# Side-chain preferences of a minibinder against an Alg14-like protein

The binder covers a broad surface of the oligosaccharide biosynthesis protein Alg14-like protein from Alteromonadales, running from a largely nonpolar helical patch, across exposed loops, to a hydrophobic groove between helix and strands. The binder itself is an 84-residue minibinder with four helices. All structures and binding effects are computed rather than measured, and may be mistaken.

Target sequence: MHEKVILVIYGRGGHKEQMRRLLNELRKSSPNLKFVSIADVDDKFGSQCHLKCPEPRDKFNLWSAPFKLIYSGAVSLIQSVRLVAKYRITGIVSTGPGMAVFPSILFRLLGKQVVYIESWSRFYSASLTGRFMYCISNIFYVQNKTMKSIFPNAKYTGRL

Starting design: DPNMSVPERLREILRRFGRFIADLGLDNLIRQHLFYDDDEPPPADRERARRVLAQQPADPAEKRLLAHQILVQLGIISPDDPIQ

Computed backbone of the complex, before any changes:
């Protein structure tokens, strides 16, 4: 019998800190929770299998930014296929950034659950990743009630 | 969505994506996000976030409920399981 796991996808900076806090809360409720991970940082947080992917952005070259985003997404998609083949993954939860998009589309096509949490730092603007993930996710969380004007069907439960 | 076939799921994703592009406009999408870092919100949002996070700590009960909802959604626990 294969034990159920979840896939978590996160990135550097605030994405990492929000995922760290989320995983701490998830483990309080489910101490035996097992997960696998894809991120552009080395922080594993106790993942069963951590795959590192390229950073999806380029702060210094705006013309290369779409290509880096697509490349990071392509790598993370391949990684998510490998993980689905090896583990019984019930769904994905992500705090961003953009490498989460392609794996999330895959999971929706496979009939698996997609959970996205928009950044706690967004009050009056949406991230690009958030706009795509709003279209993809089974449940889309915001961390500030003001964001419901942009994402009317989003759920607000609290901040991490 | 367990009752939807793969082609139906694909059509739904494409419909939502098409509506998103139509509502926003491709030129606005490029303009708004080409000039702003996706990971770095506008200065007004950053300033407000700093104040809110410093002055209004996250509610532990809300964090527990959020975690419970996510575990239920991902099929890890039952909706009938008690909230921590």
């Amino acid at each position: 019998m294969h034990e159920k796991v979840i896939l978590v996808i996160y990135g550097r900076g605030g994405h990492k800190e929000q995922m760290r806090r989320l995983l701490n809360e998830l483990r309080k409720s489910s101490p035996n929770l097992k997960f696998v991970s894809i991120a552009d940082v080395d922080d594993k947080f106790g993942s069963q299998c951590h795959l590192k992917c390229p950073e999806p952005r380029d702060k210094f070259n705006l013309w290369s930014a779409p290509f880096k985003l697509i490349y990071s997404g392509a790598v993370s998609l391949i990684q998510s296929v490998r993980l689905v083949a090896k583990y019984r993954i019930t769904g994905i939860v992500s705090t961003g950034p953009g490498m989460a998009v392609f794996p999330s589309i895959l999971f929706r096509l496979l009939g698996k659950q997609v959970v996205y949490i928009e950044s706690w730092s967004r009050f009056y603007s949406a991230s690009l990743t958030g706009r795509f993930m709003y279209c993809i996710s089974n449940i889309f969380y915001v961390q500030n009630k003001t964001m419901k004007s942009i994402f009317p069907n989003a759920k607000y439960t609290g901040r991490l | 969505d367990p009752n939807m076939s793969v082609p139906e799921r694909l059509r739904e994703i494409l419909r939502r994506f098409g509506r998103f592009i139509a509502d926003l406009g491709l030129d606005n999408l490029i303009r708004q996000h080409l000039f702003y870092d996706d990971d770095e919100p506008p200065p007004a949002d950053r300033e407000r976030a700093r104040r809110v996070l410093a002055q209004q700590p996250a509610d532990p009960a809300e964090k527990r409920l959020l975690a419970h909802q996510i575990l239920v959604q991902l099929g890890i626990i039952s909706p009938d399981d008690p909230i921590q």

Each variant is made from the best design so far, the incumbent, and compared with it.

## 1. Variant A49Q

After A49Q, the binder is predicted to hold the target about as tightly as the incumbent does. In helix 3, alanine rests against target S121 and F123. Glutamine keeps these contacts and hydrogen-bonds to the S121 backbone, while binder L53 loses target W120. Gain and loss may cancel, and alanine stays.

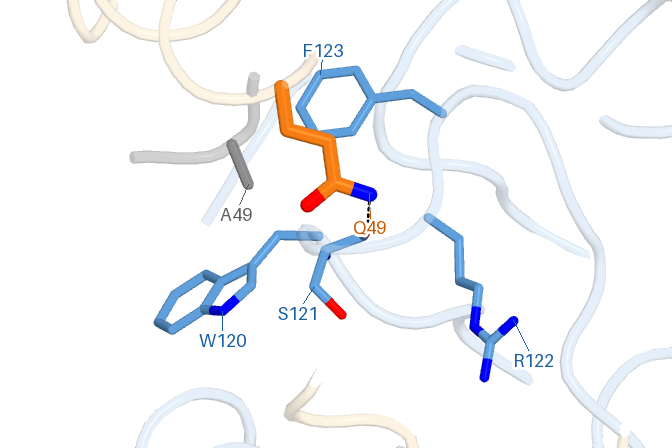
A49Q near target S121 and F123, with the old side chain gray, the new one orange and target residues blue. These views use one predicted model apiece and draw its polar contacts as dashes; the text goes by what most predictions agree on, which may be fewer bonds.

## 2. Variant R9L

If we introduce R9L, we expect steady binding. The helix 1 arginine touches target L109 and G111 and hydrogen-bonds to the L109 backbone. Leucine gives up that bond and lies against target R108 and L109, where nonpolar contact may compensate. The mutation is not kept.

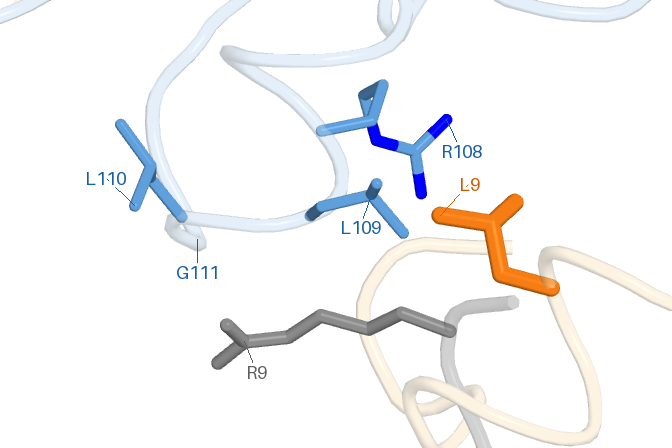
R9L beside target R108, L109 and G111.

## 3. Variant I70V

Predicted binding after I70V is essentially unchanged. From helix 4, isoleucine reaches target L22, L26, V115 and Y141 in the groove. The shorter valine retains only L26 and Y141, suggesting that this site tolerates a little less bulk. Isoleucine remains.

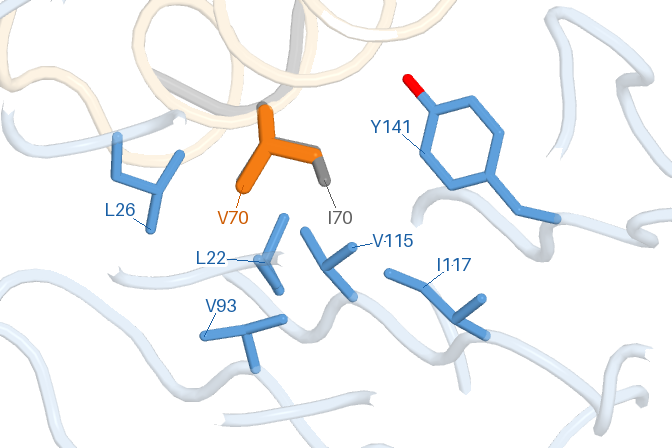
I70V among target L22, L26, V115 and Y141.

## 4. Variant L66Q

Modelled binding after L66Q is about the same. Leucine, in helix 4, meets target Y141, T157 and L160. Glutamine keeps Y141 and loses L160, but hydrogen-bonds to T157, which may offset the reduced nonpolar contact. The starting design is still the incumbent.

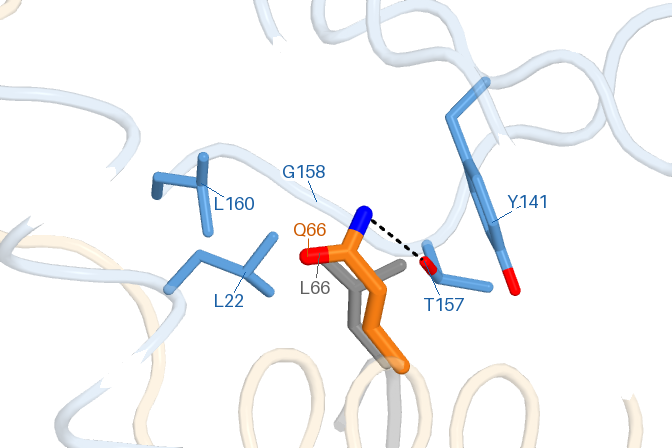
L66Q beside target Y141, T157 and L160.

## 5. Variant A58P

The A58P variant is predicted to form a tighter complex than the incumbent. In the loop before helix 4, alanine touches target R159, whereas proline also reaches L160. Elsewhere, binder H33 gains contact with target R131, and binder A44 with target Y124. Proline restricts backbone motion, so a stiffer loop may contribute alongside the added packing. This variant becomes the incumbent.

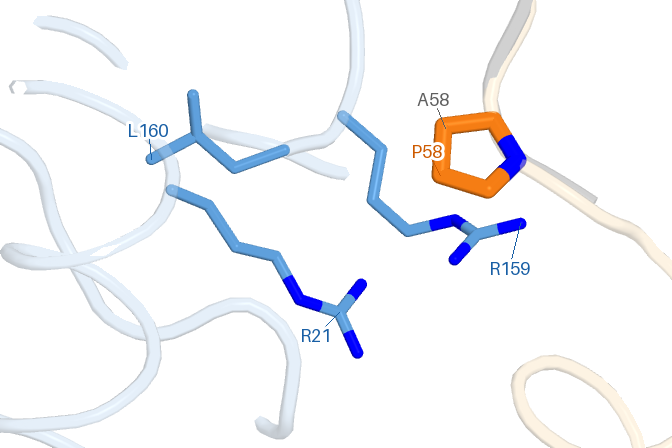
A58P near target R159 and L160.

## 6. Variant L65I

With L65I, the binder is expected to grip the target about as firmly as the incumbent. Both isomers lean from helix 4 onto target T157, so side-chain branching appears to matter little here. Leucine is retained.

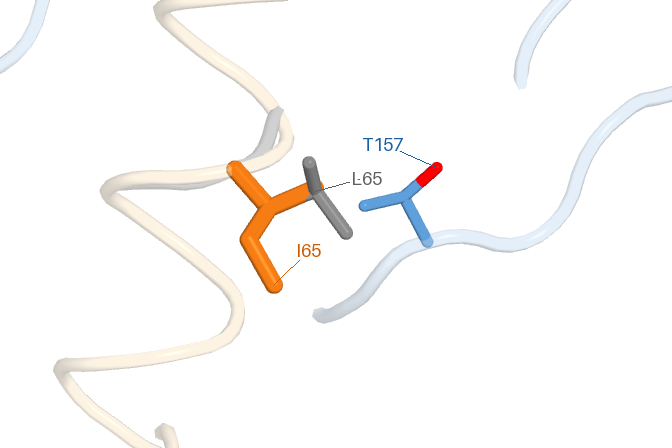
L65I beside target T157.

## 7. Variant F20M

Introducing F20M gives much tighter predicted binding. In the incumbent, this helix 1 phenylalanine contacts target R131 and C135. Methionine keeps both and also reaches target F132, perhaps because its flexible chain fits the patch better than a rigid ring. The contacts alone do not explain so large a gain, since phenylalanine also touches F132 in the starting design. The incumbent now carries A58P+F20M.

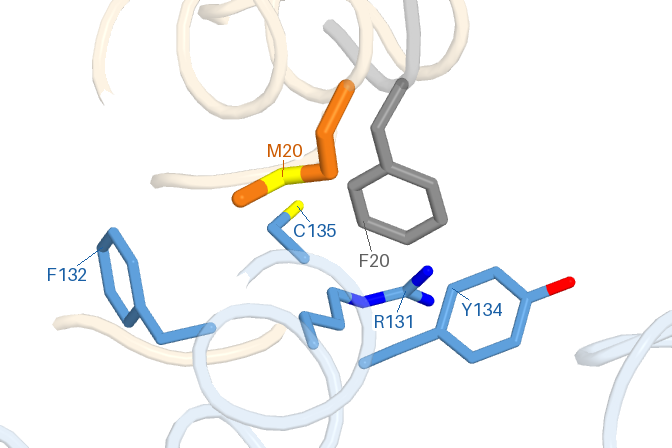
F20M against target R131, F132 and C135.

## 8. Variant F17S

Binding to the target after F17S is predicted to be reduced. One helical turn from binder M20, phenylalanine nestles among target I105, F132, C135 and I136. Small, polar serine only grazes C135, probably leaving this hydrophobic patch poorly covered. Phenylalanine stays.

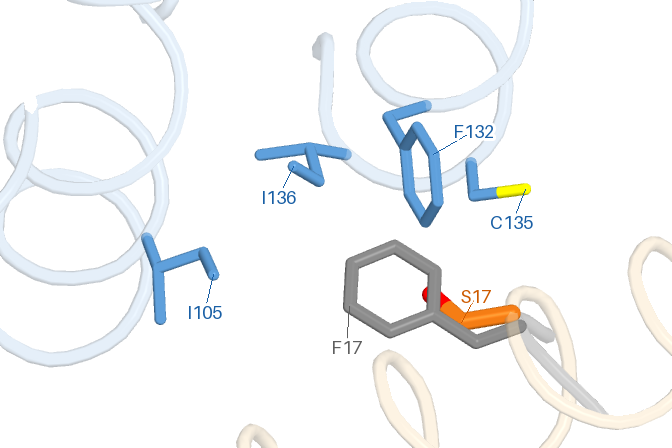
F17S among target I105, F132, C135 and I136.

## 9. Variant A44W

Computed binding after A44W is weaker. The helix 3 alanine sits against target Y124, which tryptophan scarcely contacts despite its size. Hydrogen bonds from binder R48 to target Y124 and from binder H33 to target R131 also disappear. The bulky ring may disturb the fit, and it is not adopted.

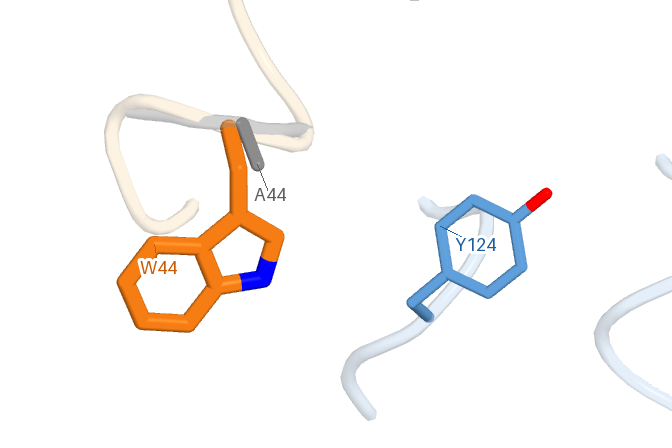
A44W beside target Y124.

## 10. Variant H33F

The modelled H33F complex is about as tight as the incumbent's. Histidine, in helix 2, contacts target S127, L128 and R131, hydrogen-bonding to the last. Phenylalanine keeps L128 and otherwise meets target P66, L69 and I70. Nonpolar packing seems to substitute for the polar interaction without net benefit, so histidine remains.

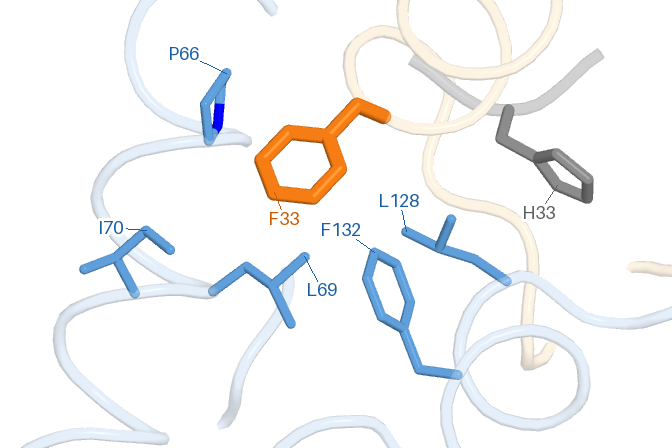
H33F near target P66, L69, I70 and L128, with the old binder superimposed on the new pose.

## 11. Variant P58W

After P58W, the binder's predicted hold roughly matches the incumbent's. Proline now touches only target L160, while tryptophan extends to target W120 and R159 as well. However, binder Q56 trades its hydrogen bond with target R159 for one with R21, and binder K63 loses its salt bridge to target E25. These changes may balance, and proline is kept.

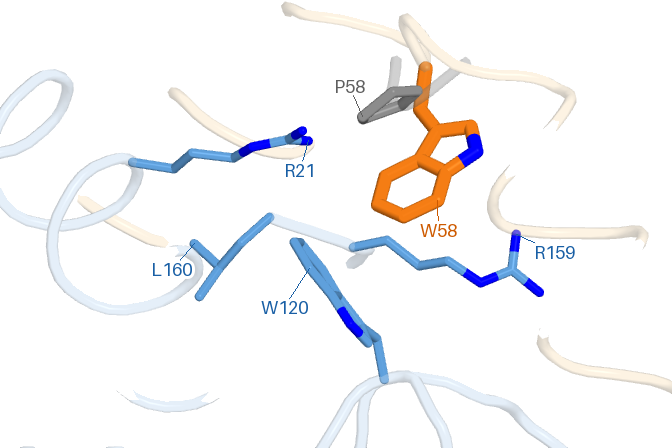
P58W among target R21, W120, R159 and L160.

## 12. Variant D39S

If we introduce D39S, computed binding holds steady. At this loop position, aspartate and serine each touch and hydrogen-bond to target H15, suggesting that the negative charge is dispensable. The incumbent stands.

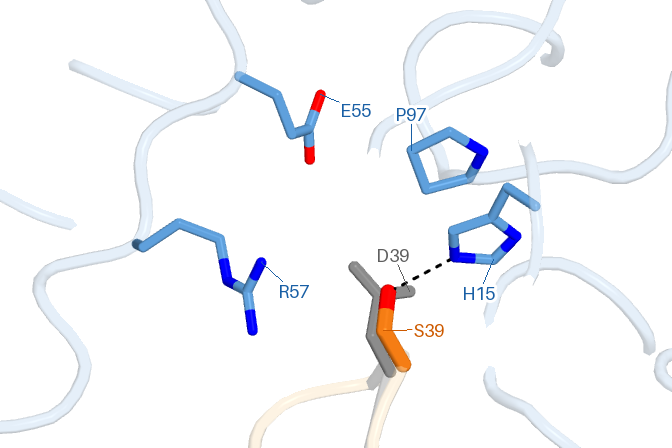
D39S near target H15 and R57.

## 13. Variant L34V

Binding after L34V is predicted to be largely unchanged. This loop leucine rests on target P66, and the smaller valine does likewise, apparently supplying enough nonpolar surface. Leucine stays.

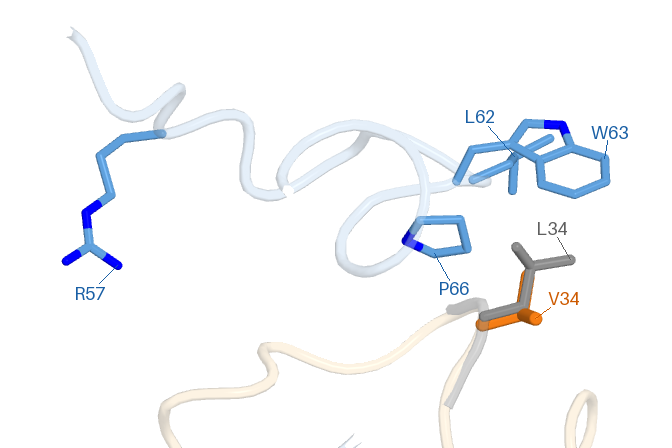
L34V near target L62, W63 and P66.

## 14. Variant P58E

Predicted binding after P58E is weaker. Glutamate loses proline's contact with target L160 and merely brushes target R21. Farther away, binder Q32 and H33 lose their hydrogen bonds to target R131. Since tryptophan performs about as well as proline, nonpolar contact with L160 is a likelier explanation for this position's preferences than rigidity alone. Proline is retained.

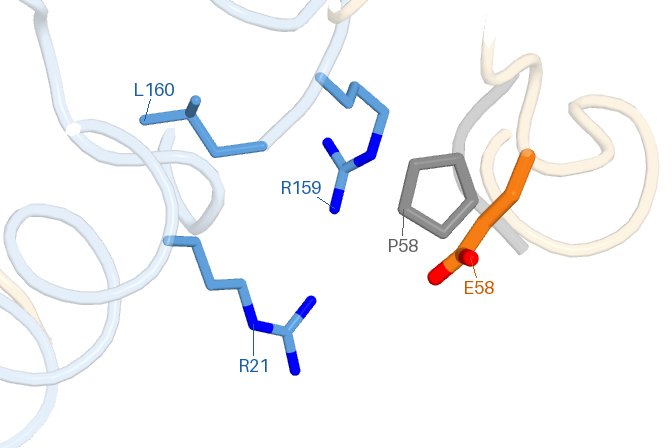
P58E near target R21, R159 and L160.

## 15. Variant E62H

The E62H variant is expected to bind about as tightly as the incumbent. Glutamate in helix 4 lies against target G158, and histidine adds contact with target T157. Neither the lost charge nor the extra contact seems to matter much, and glutamate stays.

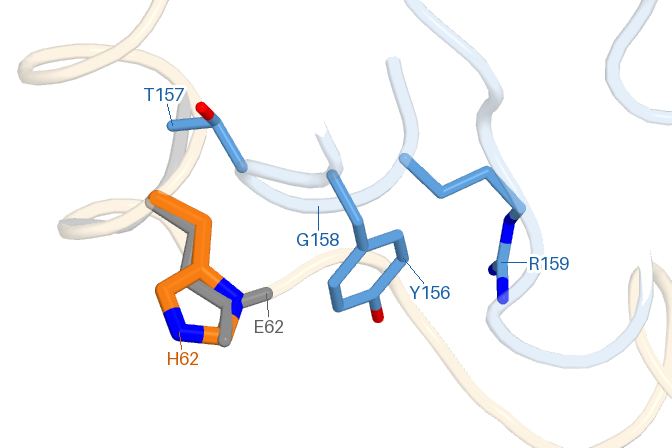
E62H beside target T157 and G158.

## 16. Variant Q69E

After Q69E, the binder is predicted to hold on about as well as the incumbent. The helix 4 glutamine hydrogen-bonds to target Y141 and T157. Glutamate preserves these bonds and adds a salt bridge to target K155, whose benefit may be offset by the cost of stripping water from the charges. The mutation is not carried forward.

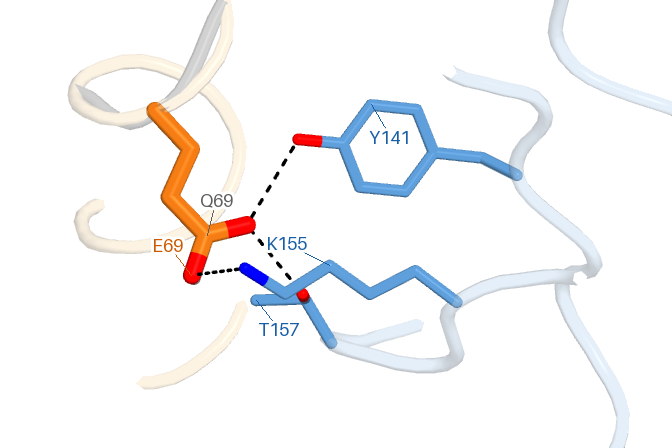
Q69E among target Y141, K155 and T157.

## The best design and the target's preferences

The best design overall is F20M+A58P. It is predicted to bind far better than the start, and its interface is modelled with confidence.

Final design: DPNMSVPERLREILRRFGRMIADLGLDNLIRQHLFYDDDEPPPADRERARRVLAQQPPDPAEKRLLAHQILVQLGIISPDDPIQ

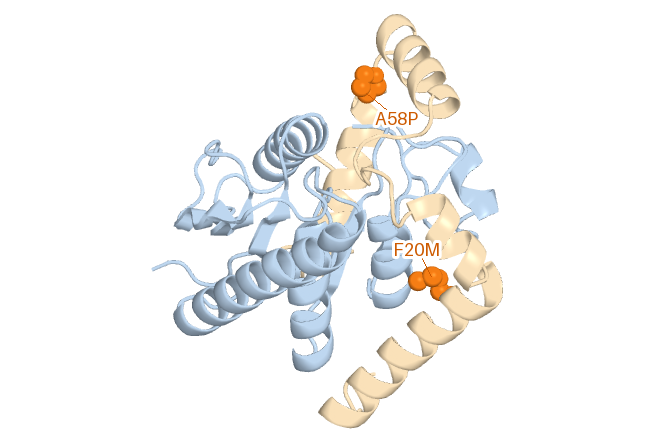
The whole final complex, with the target pale blue, the binder pale orange and the side chains of F20M+A58P as orange spheres.

The predictions favor hydrophobic coverage of the patch around target F132 and C135, with phenylalanine at binder position 17 and flexible methionine at 20. They also favor a nonpolar residue at binder position 58 that reaches target L160, whether proline or tryptophan, and a small alanine at binder position 44 against target Y124.

In the model, binder L66, I70, L71 and L74 line the groove, although glutamine at 66 and valine at 70 are each tolerated. Binder D38 and D45 hydrogen-bond to the target backbone between R122 and T129, a role that suits carboxylates but that no variant tests. Added polar bonds at binder positions 49, 66 and 69 bring no clear predicted gain. The substitutions to avoid, on these predictions, are a small polar residue at binder position 17, a bulky ring at 44 and an acidic side chain at 58.